Side-chain chemistry of a minibinder for an ArsR family regulator

A site that mixes hydrocarbon with polar and charged groups poses a chemical problem: a binder must cover the greasy surface without leaving the polar groups stripped of water and short of partners. The target here, an ArsR family transcriptional regulator, presented such a site, built mostly from helices. All structures were modelled, so every effect on binding is a prediction and none a measurement.

Target sequence: MSETDRHPTADVRQPEPPLPEESGLTLEEYLAMQQAIGHPTRFRILRTIVANDELSASDLKAAVDVESHNFHYHLDELVDVGLVDKRQRRTADSHGFYTYYRPTAMGSGILEHGVEELMRREREFNDAYS

Starting binder, 69 residues: SEAAREVRRLLEQLRDFERFFAEEFRDILKTNGANDPEFLRFFFSLRPALLDLFAQKIRAVIEREERAS

Here is the predicted structure of the unmutated complex.
Amino acid sequence: MSETDRHPTADVRQPEPPLPEESGLTLEEYLAMQQAIGHPTRFRILRTIVANDELSASDLKAAVDVESHNFHYHLDELVDVGLVDKRQRRTADSHGFYTYYRPTAMGSGILEHGVEELMRREREFNDAYS
Amino acid sequence: SEAAREVRRLLEQLRDFERFFAEEFRDILKTNGANDPEFLRFFFSLRPALLDLFAQKIRAVIEREERAS
């Protein structure tokens, strides 16, 4: 372990922002996203979707391995706040459709970077005081 | 006053957020959340960050009102 490796923040290359720069995202909308994943089941659902890039509802339910009468309710809550996209794909061998779920750009980063982004927005607010 | 209404709205949002945390904290103790360290780290990092944000927003309203008077 090396303590000298812990000063890269002052000498970093321009990193990608951890979350999308969404103009028009209000504090209320951001809090709704945080509250949606502040639930253990929804946190696990989003984490699972991000880790697998996309999943059908049945695959997701099996991968989360949580019996819940409310699984679909929790999944719909994540869609409603904009962390998960609900999509349809035509099956190759049938006239049917199957539904799958992908993370949105916000959903891909909010579990790890959401608190950092909140602190960054707080800093910008403090600068507006000046 | 306008400032008083804005502060009241912010306090109501904060109250709703604190209620959310109280309800979810109880559920963590009774669900699989207590066995998920990634969730626990996230959950207990979020509250202080949001409290700081609400405090700064409320202070900004008060300071604007003081400058306007």

On the target, Leu27, Leu31, Ile37, Pro40, Phe43 and Val115 offered nonpolar surface, Gln34, Gln35 and His39 were polar, and Glu28, Arg47 and Glu122 were charged. The binder faced them with two helices and a connecting loop. Each design was compared with its parent, the best design up to that point.

1. With Asp36→Asn + Phe42→Tyr, predicted affinity went down. The binder's loop residue Asp36 had formed a salt bridge with target Arg47, while Phe42, in the second helix, lay against target Ile37 and Phe43. The variant could not be placed reliably. Losing a charge or burying a hydroxyl might each have been costly.

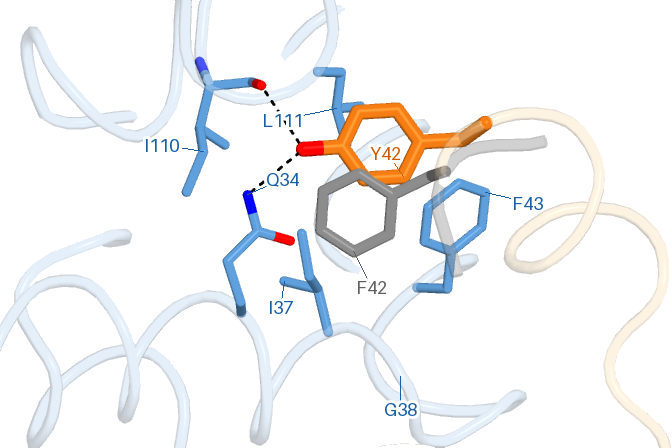
Phe42→Tyr near target Ile37 and Phe43, with the old side chain gray, the new one orange and target residues blue. Only one of the repeated predictions is pictured each time, with dashes for its possible hydrogen bonds; the description keeps to bonds found in a majority of the models.

2. Leu46→His + Lys57→Thr gave a far worse predicted binder. In the parent's second helix, Leu46 met target Gln34, and Lys57 rested on target Leu27 and Phe125. No dependable binding mode emerged. Histidine is more polar than leucine, and threonine lacks lysine's long hydrocarbon stem, so either could have weakened packing.

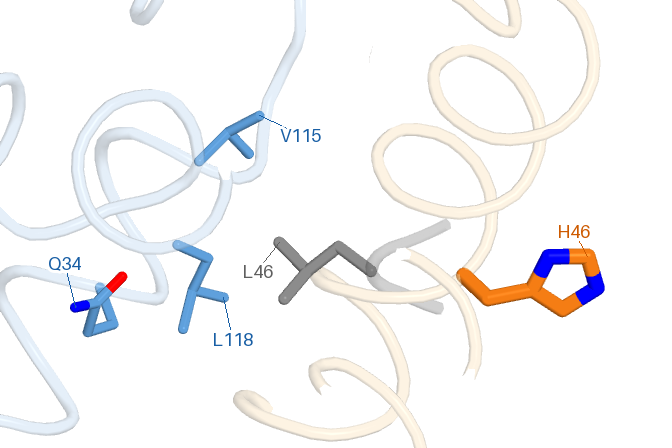
Leu46→His beside target Gln34, Val115 and Leu118.

3. Against the parent, Asp36→Tyr was computed to bind far worse. This lone substitution removed the carboxylate that paired with target Arg47 and left the binder's position uncertain. The lost charge, or the bulk of a ring in the loop, could have been responsible. The starting binder remained the parent.

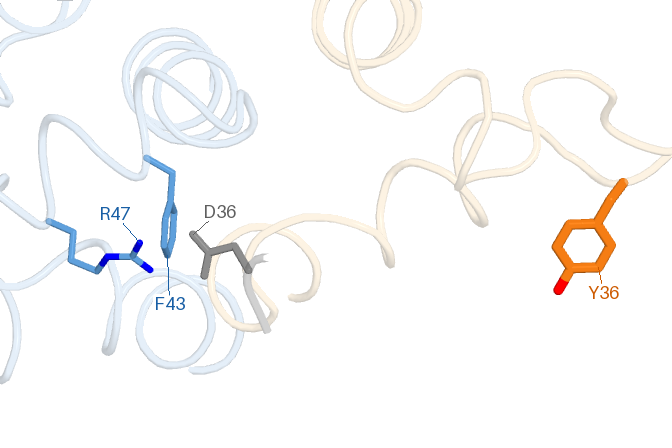
Asp36→Tyr, overlaid on the parent's pose, near target Phe43 and Arg47.

4. With Gln13→Met + Thr31→Leu included, the design was expected to outbind its parent. In the first helix, Gln13 had only grazed target Glu28, whereas methionine lay across target Leu27, Glu28 and Leu31. In the binder's loop, leucine turned a glancing contact with target Pro40 into a firm one. Both plausibly buried more nonpolar surface, though their contributions were not separated. This design became the parent.

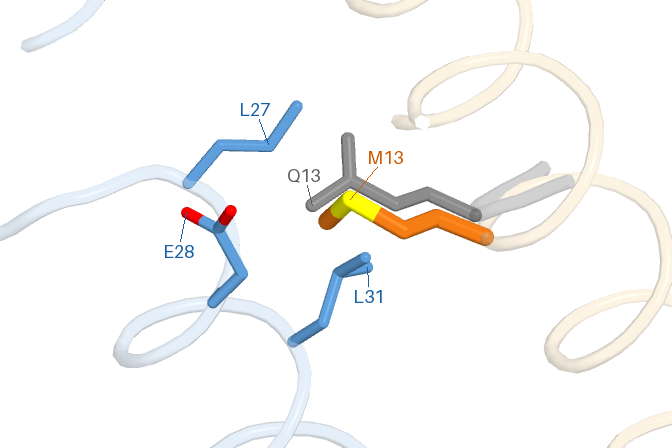
Gln13→Met beside target Leu27, Glu28 and Leu31.

5. With Glu24→Gln + Leu31→Thr, predicted affinity went up. Glu24, in the first helix, had touched target Gly38 and His39; glutamine kept only His39. The restored Thr31 gave up the packing against target Pro40, and the binder shifted on the target. These contacts did not explain the gain. The new parent differed from the start by Met13 and Gln24.

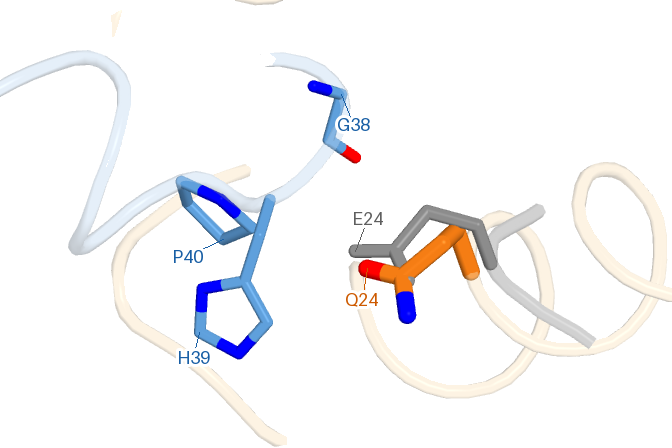
Glu24→Gln near target Gly38, His39 and Pro40.

6. Phe42→Val + Leu50→Tyr made a much poorer binder in the model. Phe42 had covered target Ile37 and Phe43, and Leu50, two turns along the helix, had met target Leu31 and Val115. The variant's contacts could not be trusted, but valine may have been too short for its place, or tyrosine too large and polar.

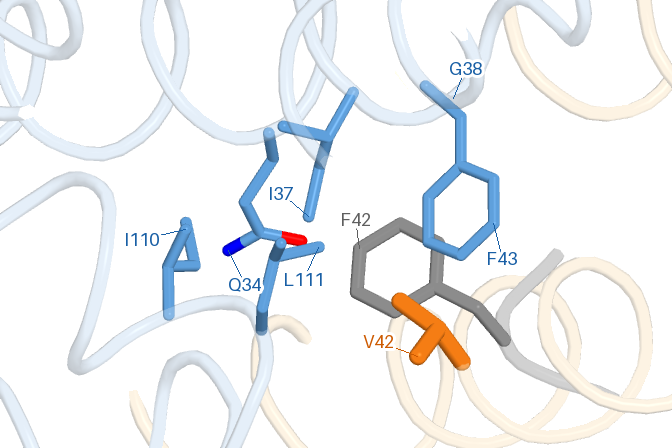
Phe42→Val among target Ile37, Phe43, Ile110 and Leu111.

7. Compared with the parent, Gln24→Ser was about equivalent in predicted binding. Serine lost the contact with target His39 and merely brushed Gly38. Meanwhile binder Asp27 reached target His39 and binder Thr31 reached target Pro40, which perhaps compensated for the shorter side chain. Gln24 was retained.

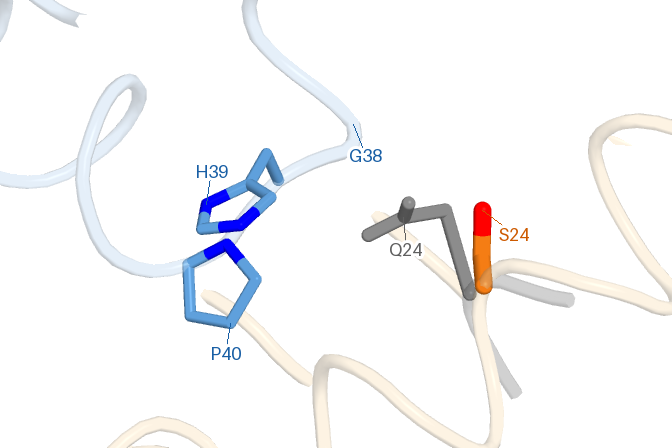
Gln24→Ser near target Gly38, His39 and Pro40.

8. Carrying Asp36→Ile + Phe39→Tyr, the binder was expected to fall far short of its parent. Phe39, in the second helix, had nestled against target Gly38, His39, Pro40 and Phe43, where an added hydroxyl might not fit. However, isoleucine also removed the charge facing target Arg47, and no clear arrangement emerged, so tyrosine could not be singled out.

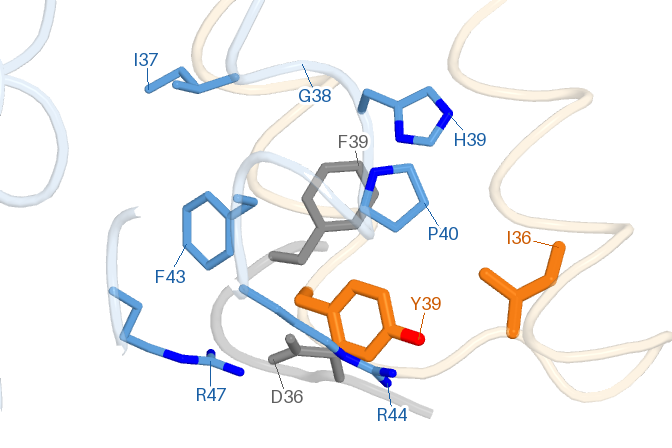
Asp36→Ile + Phe39→Tyr, overlaid on the parent's pose, near target Pro40, Phe43 and Arg47.

9. With Phe39→Val + Phe43→Val, predicted affinity dropped steeply. Both binder rings had lain over target Gly38, with Phe39 also reaching target His39, Pro40 and Phe43. Glycine leaves backbone exposed for a flat ring to cover. The variant found no convincing fit, perhaps because valine reaches less far and is less suited to a helix.

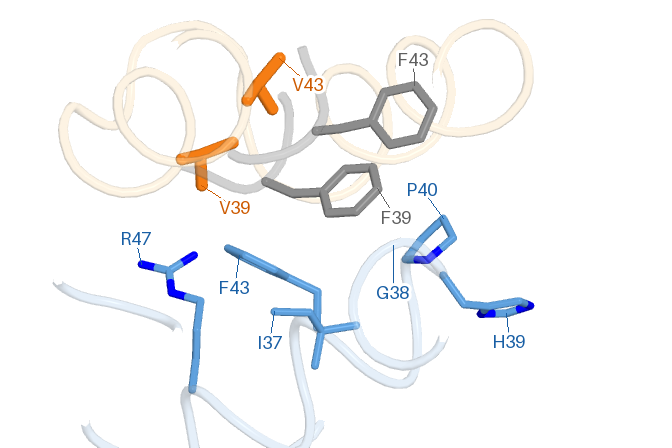
Binder Phe39→Val + Phe43→Val facing target Gly38, His39, Pro40 and Phe43.

10. Gln24→Ala + Phe39→Leu gave a far weaker predicted binder. Both original residues had touched target His39, and the variant's placement was doubtful. Since serine had been tolerated at position 24, suspicion fell mainly on Leu39, which was hydrophobic but lacked an aromatic face for target Pro40 and Phe43.

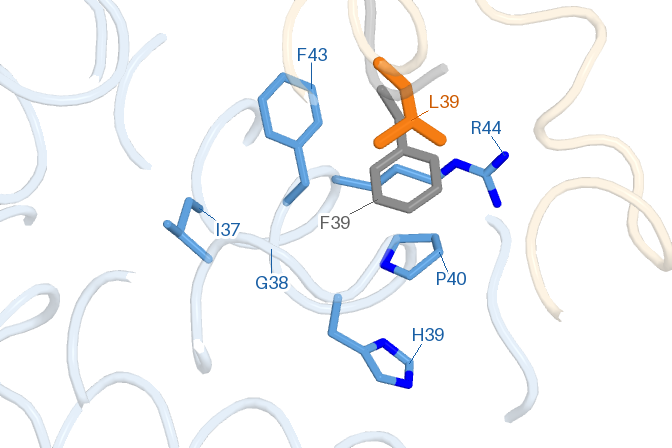
Phe39→Leu beside target Gly38, His39, Pro40 and Phe43.

11. Relative to the parent, Phe42→Leu + Leu46→Asn was modelled as far worse. The parent's ring had met target Ile37 and Phe43, and its leucine had met target Gln34. Asparagine might seem a natural partner for glutamine, yet no well-defined complex resulted. Both substitutions reduced nonpolar bulk, a likely cause.

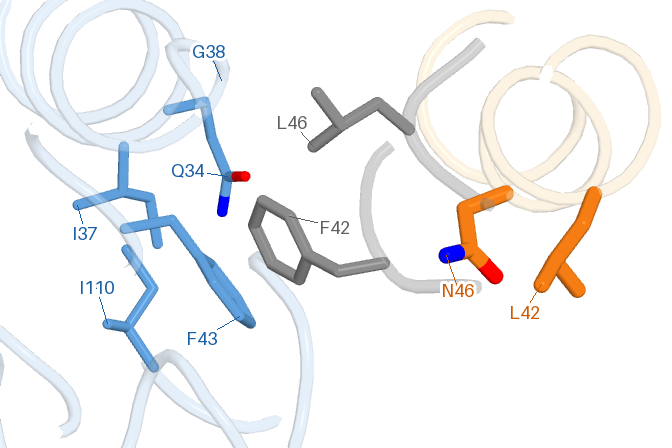
Phe42→Leu + Leu46→Asn, overlaid on the parent's pose, near target Gln34, Ile37 and Phe43.

12. With Gly33→Arg + Phe39→Leu in place, the design was expected to trail its parent badly. Gly33 had no lasting contact with the target, though its flexibility may have helped the loop turn. Removing the ring that covered target Gly38 through Pro40 again coincided with an unresolved binding mode, strengthening the case for Phe39 without isolating it.

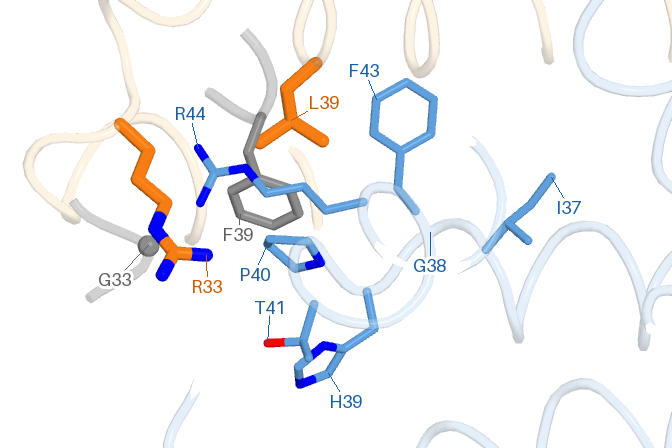
Gly33→Arg + Phe39→Leu near target His39, Pro40, Thr41 and Phe43.

13. With Asp36→Pro + Leu50→Gly, computed affinity fell sharply. Proline could not pair with target Arg47, and glycine had no side chain to offer target Leu31 and Val115. The complex was poorly defined, and backbone effects were also possible, since proline constrains a loop and glycine loosens a helix.

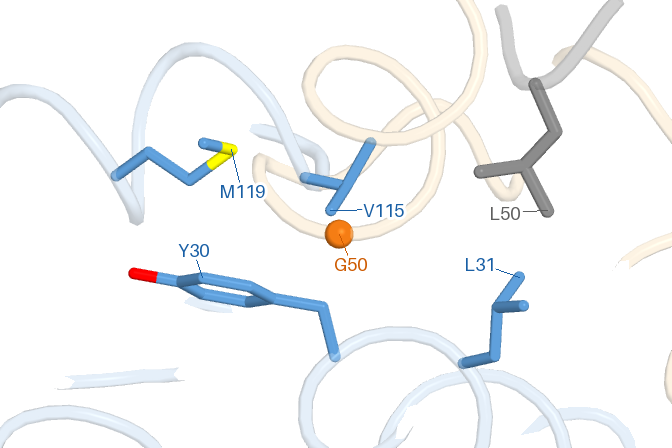
Leu50→Gly, overlaid on the parent's pose, near target Tyr30, Leu31 and Val115.

14. Leu46→Arg + Leu50→Tyr produced a much worse predicted binder. These leucines, on successive helical turns, had contacted target Gln34, Leu31 and Val115. No credible docking was found for their replacements. Both were larger, and arginine's charge would have been expensive to bury.

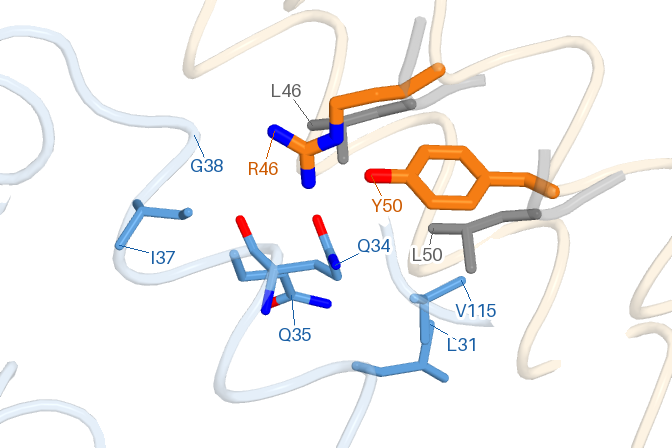
Leu46→Arg + Leu50→Tyr, overlaid on the parent's pose, near target Leu31, Gln34 and Val115.

15. Set against the parent, Leu10→Ala + Leu53→Phe was predicted to bind far worse. Both leucines had faced target Leu27, Leu10 lightly from the first helix and Leu53 closely from the second. The new geometry was uncertain. Alanine may have loosened the binder's own packing, or the ring may have crowded the interface.

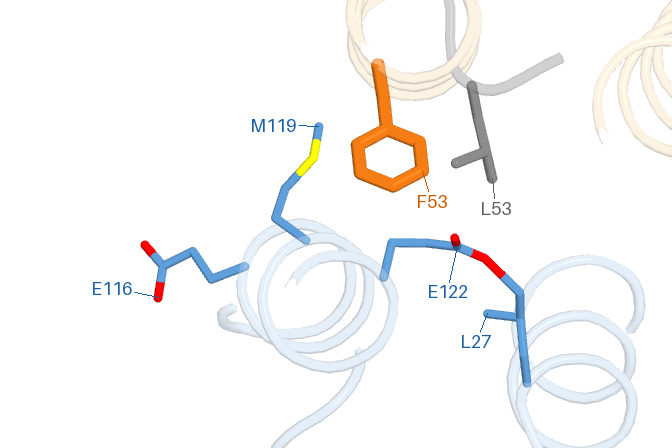
Leu53→Phe near target Leu27, Met119 and Glu122.

16. As long as it carried Phe43→Ile + Leu53→Tyr, the binder was expected to underperform its parent. Ile43 still touched target Gly38, and Tyr53 kept target Leu27 while adding Met119. Binder Phe17 and Leu46 gained contacts with target Leu31 and Val115, respectively, but binder Gln24 left target His39 and binder Leu50 left target Leu31. The new packing apparently did not repay what was lost.

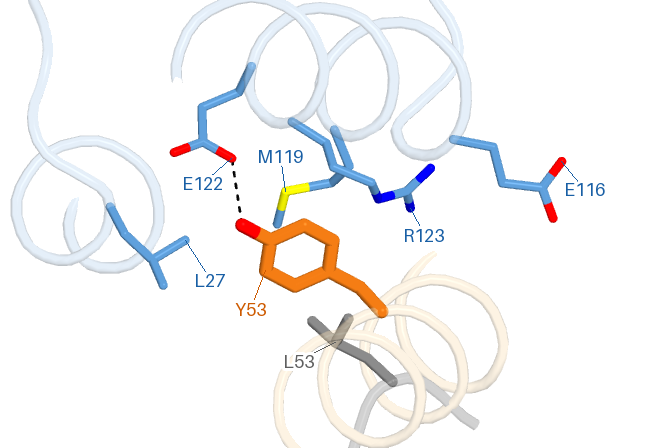
Leu53→Tyr near target Leu27, Met119 and Glu122.

17. With Phe20→Asn, predicted affinity rose greatly. In the first helix, Phe20 had lain against target Gln35 and Gly38, whereas asparagine scarcely reached Gln35. The binder shifted, bringing its Phe17 onto target Leu31 and Gln34 and letting its Gln24 hydrogen-bond to Gln34. In exchange, binder Met13 left target Leu31, Gln24 left target His39, and Asp36 lost its salt bridge to target Arg47. The bulky ring had perhaps held the helix away from a better fit. The substitution was kept.

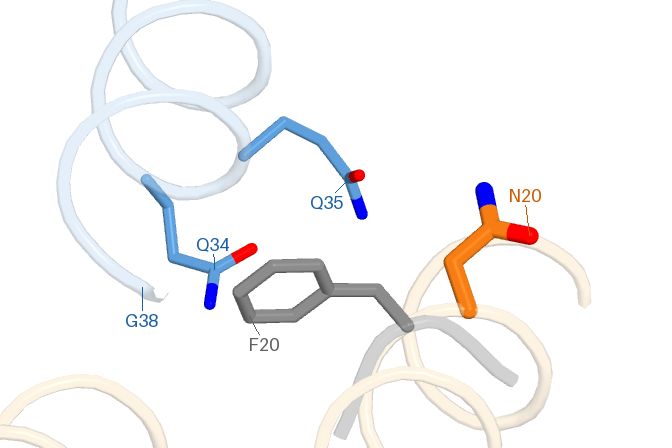
Phe20→Asn beside target Gln34, Gln35 and Gly38.

Design 17 was the best overall. It carried Gln13→Met + Phe20→Asn + Glu24→Gln, had a confidently modelled interface, and was predicted to bind far better than the start.

Final sequence: SEAAREVRRLLEMLRDFERNFAEQFRDILKTNGANDPEFLRFFFSLRPALLDLFAQKIRAVIEREERAS

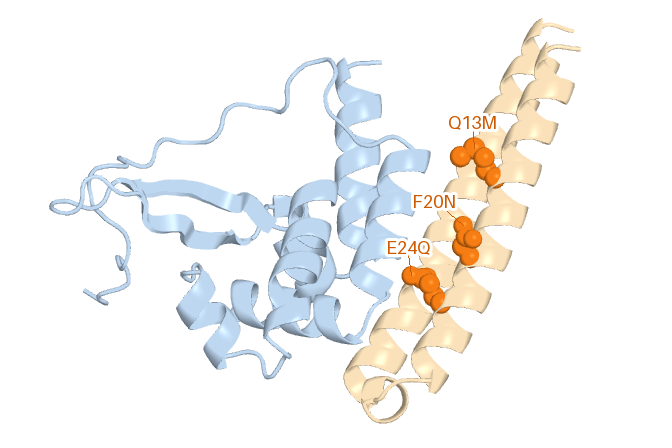
The final complex, with the target pale blue, the binder pale orange and the side chains that differ from the start as orange spheres.

For this target, the predictions favored an aromatic cluster on the binder's second helix: Phe39 over target Gly38, His39, Pro40 and Phe43; Phe42 against target Ile37, Phe43, Ile110 and Leu111; and binder Phe43 over target Gly38. Further along, they favored leucines at 46 and 50 against target Gln34, and at 53 against target Leu27 and Tyr30. These preferences rested on paired substitutions, so they were firmer for the group than for any one position.

On the first helix, the predictions favored flexible, nonpolar Met13 against target Leu27 and Glu28, and small, polar Asn20 over phenylalanine. In that arrangement Phe17 reached target Leu31, and the amide of Gln24 hydrogen-bonded to target Gln34 and the backbone of Gln35. Binder Arg9, Glu38 and Lys57 formed salt bridges with target Glu28, Arg47 and Glu122, respectively, though none was tested alone. The changes to avoid, by these predictions, were shrinking the second helix's aromatic cluster, exchanging its interface leucines for polar, aromatic or very small residues, and replacing loop Asp36, although its salt bridge was absent from the final model.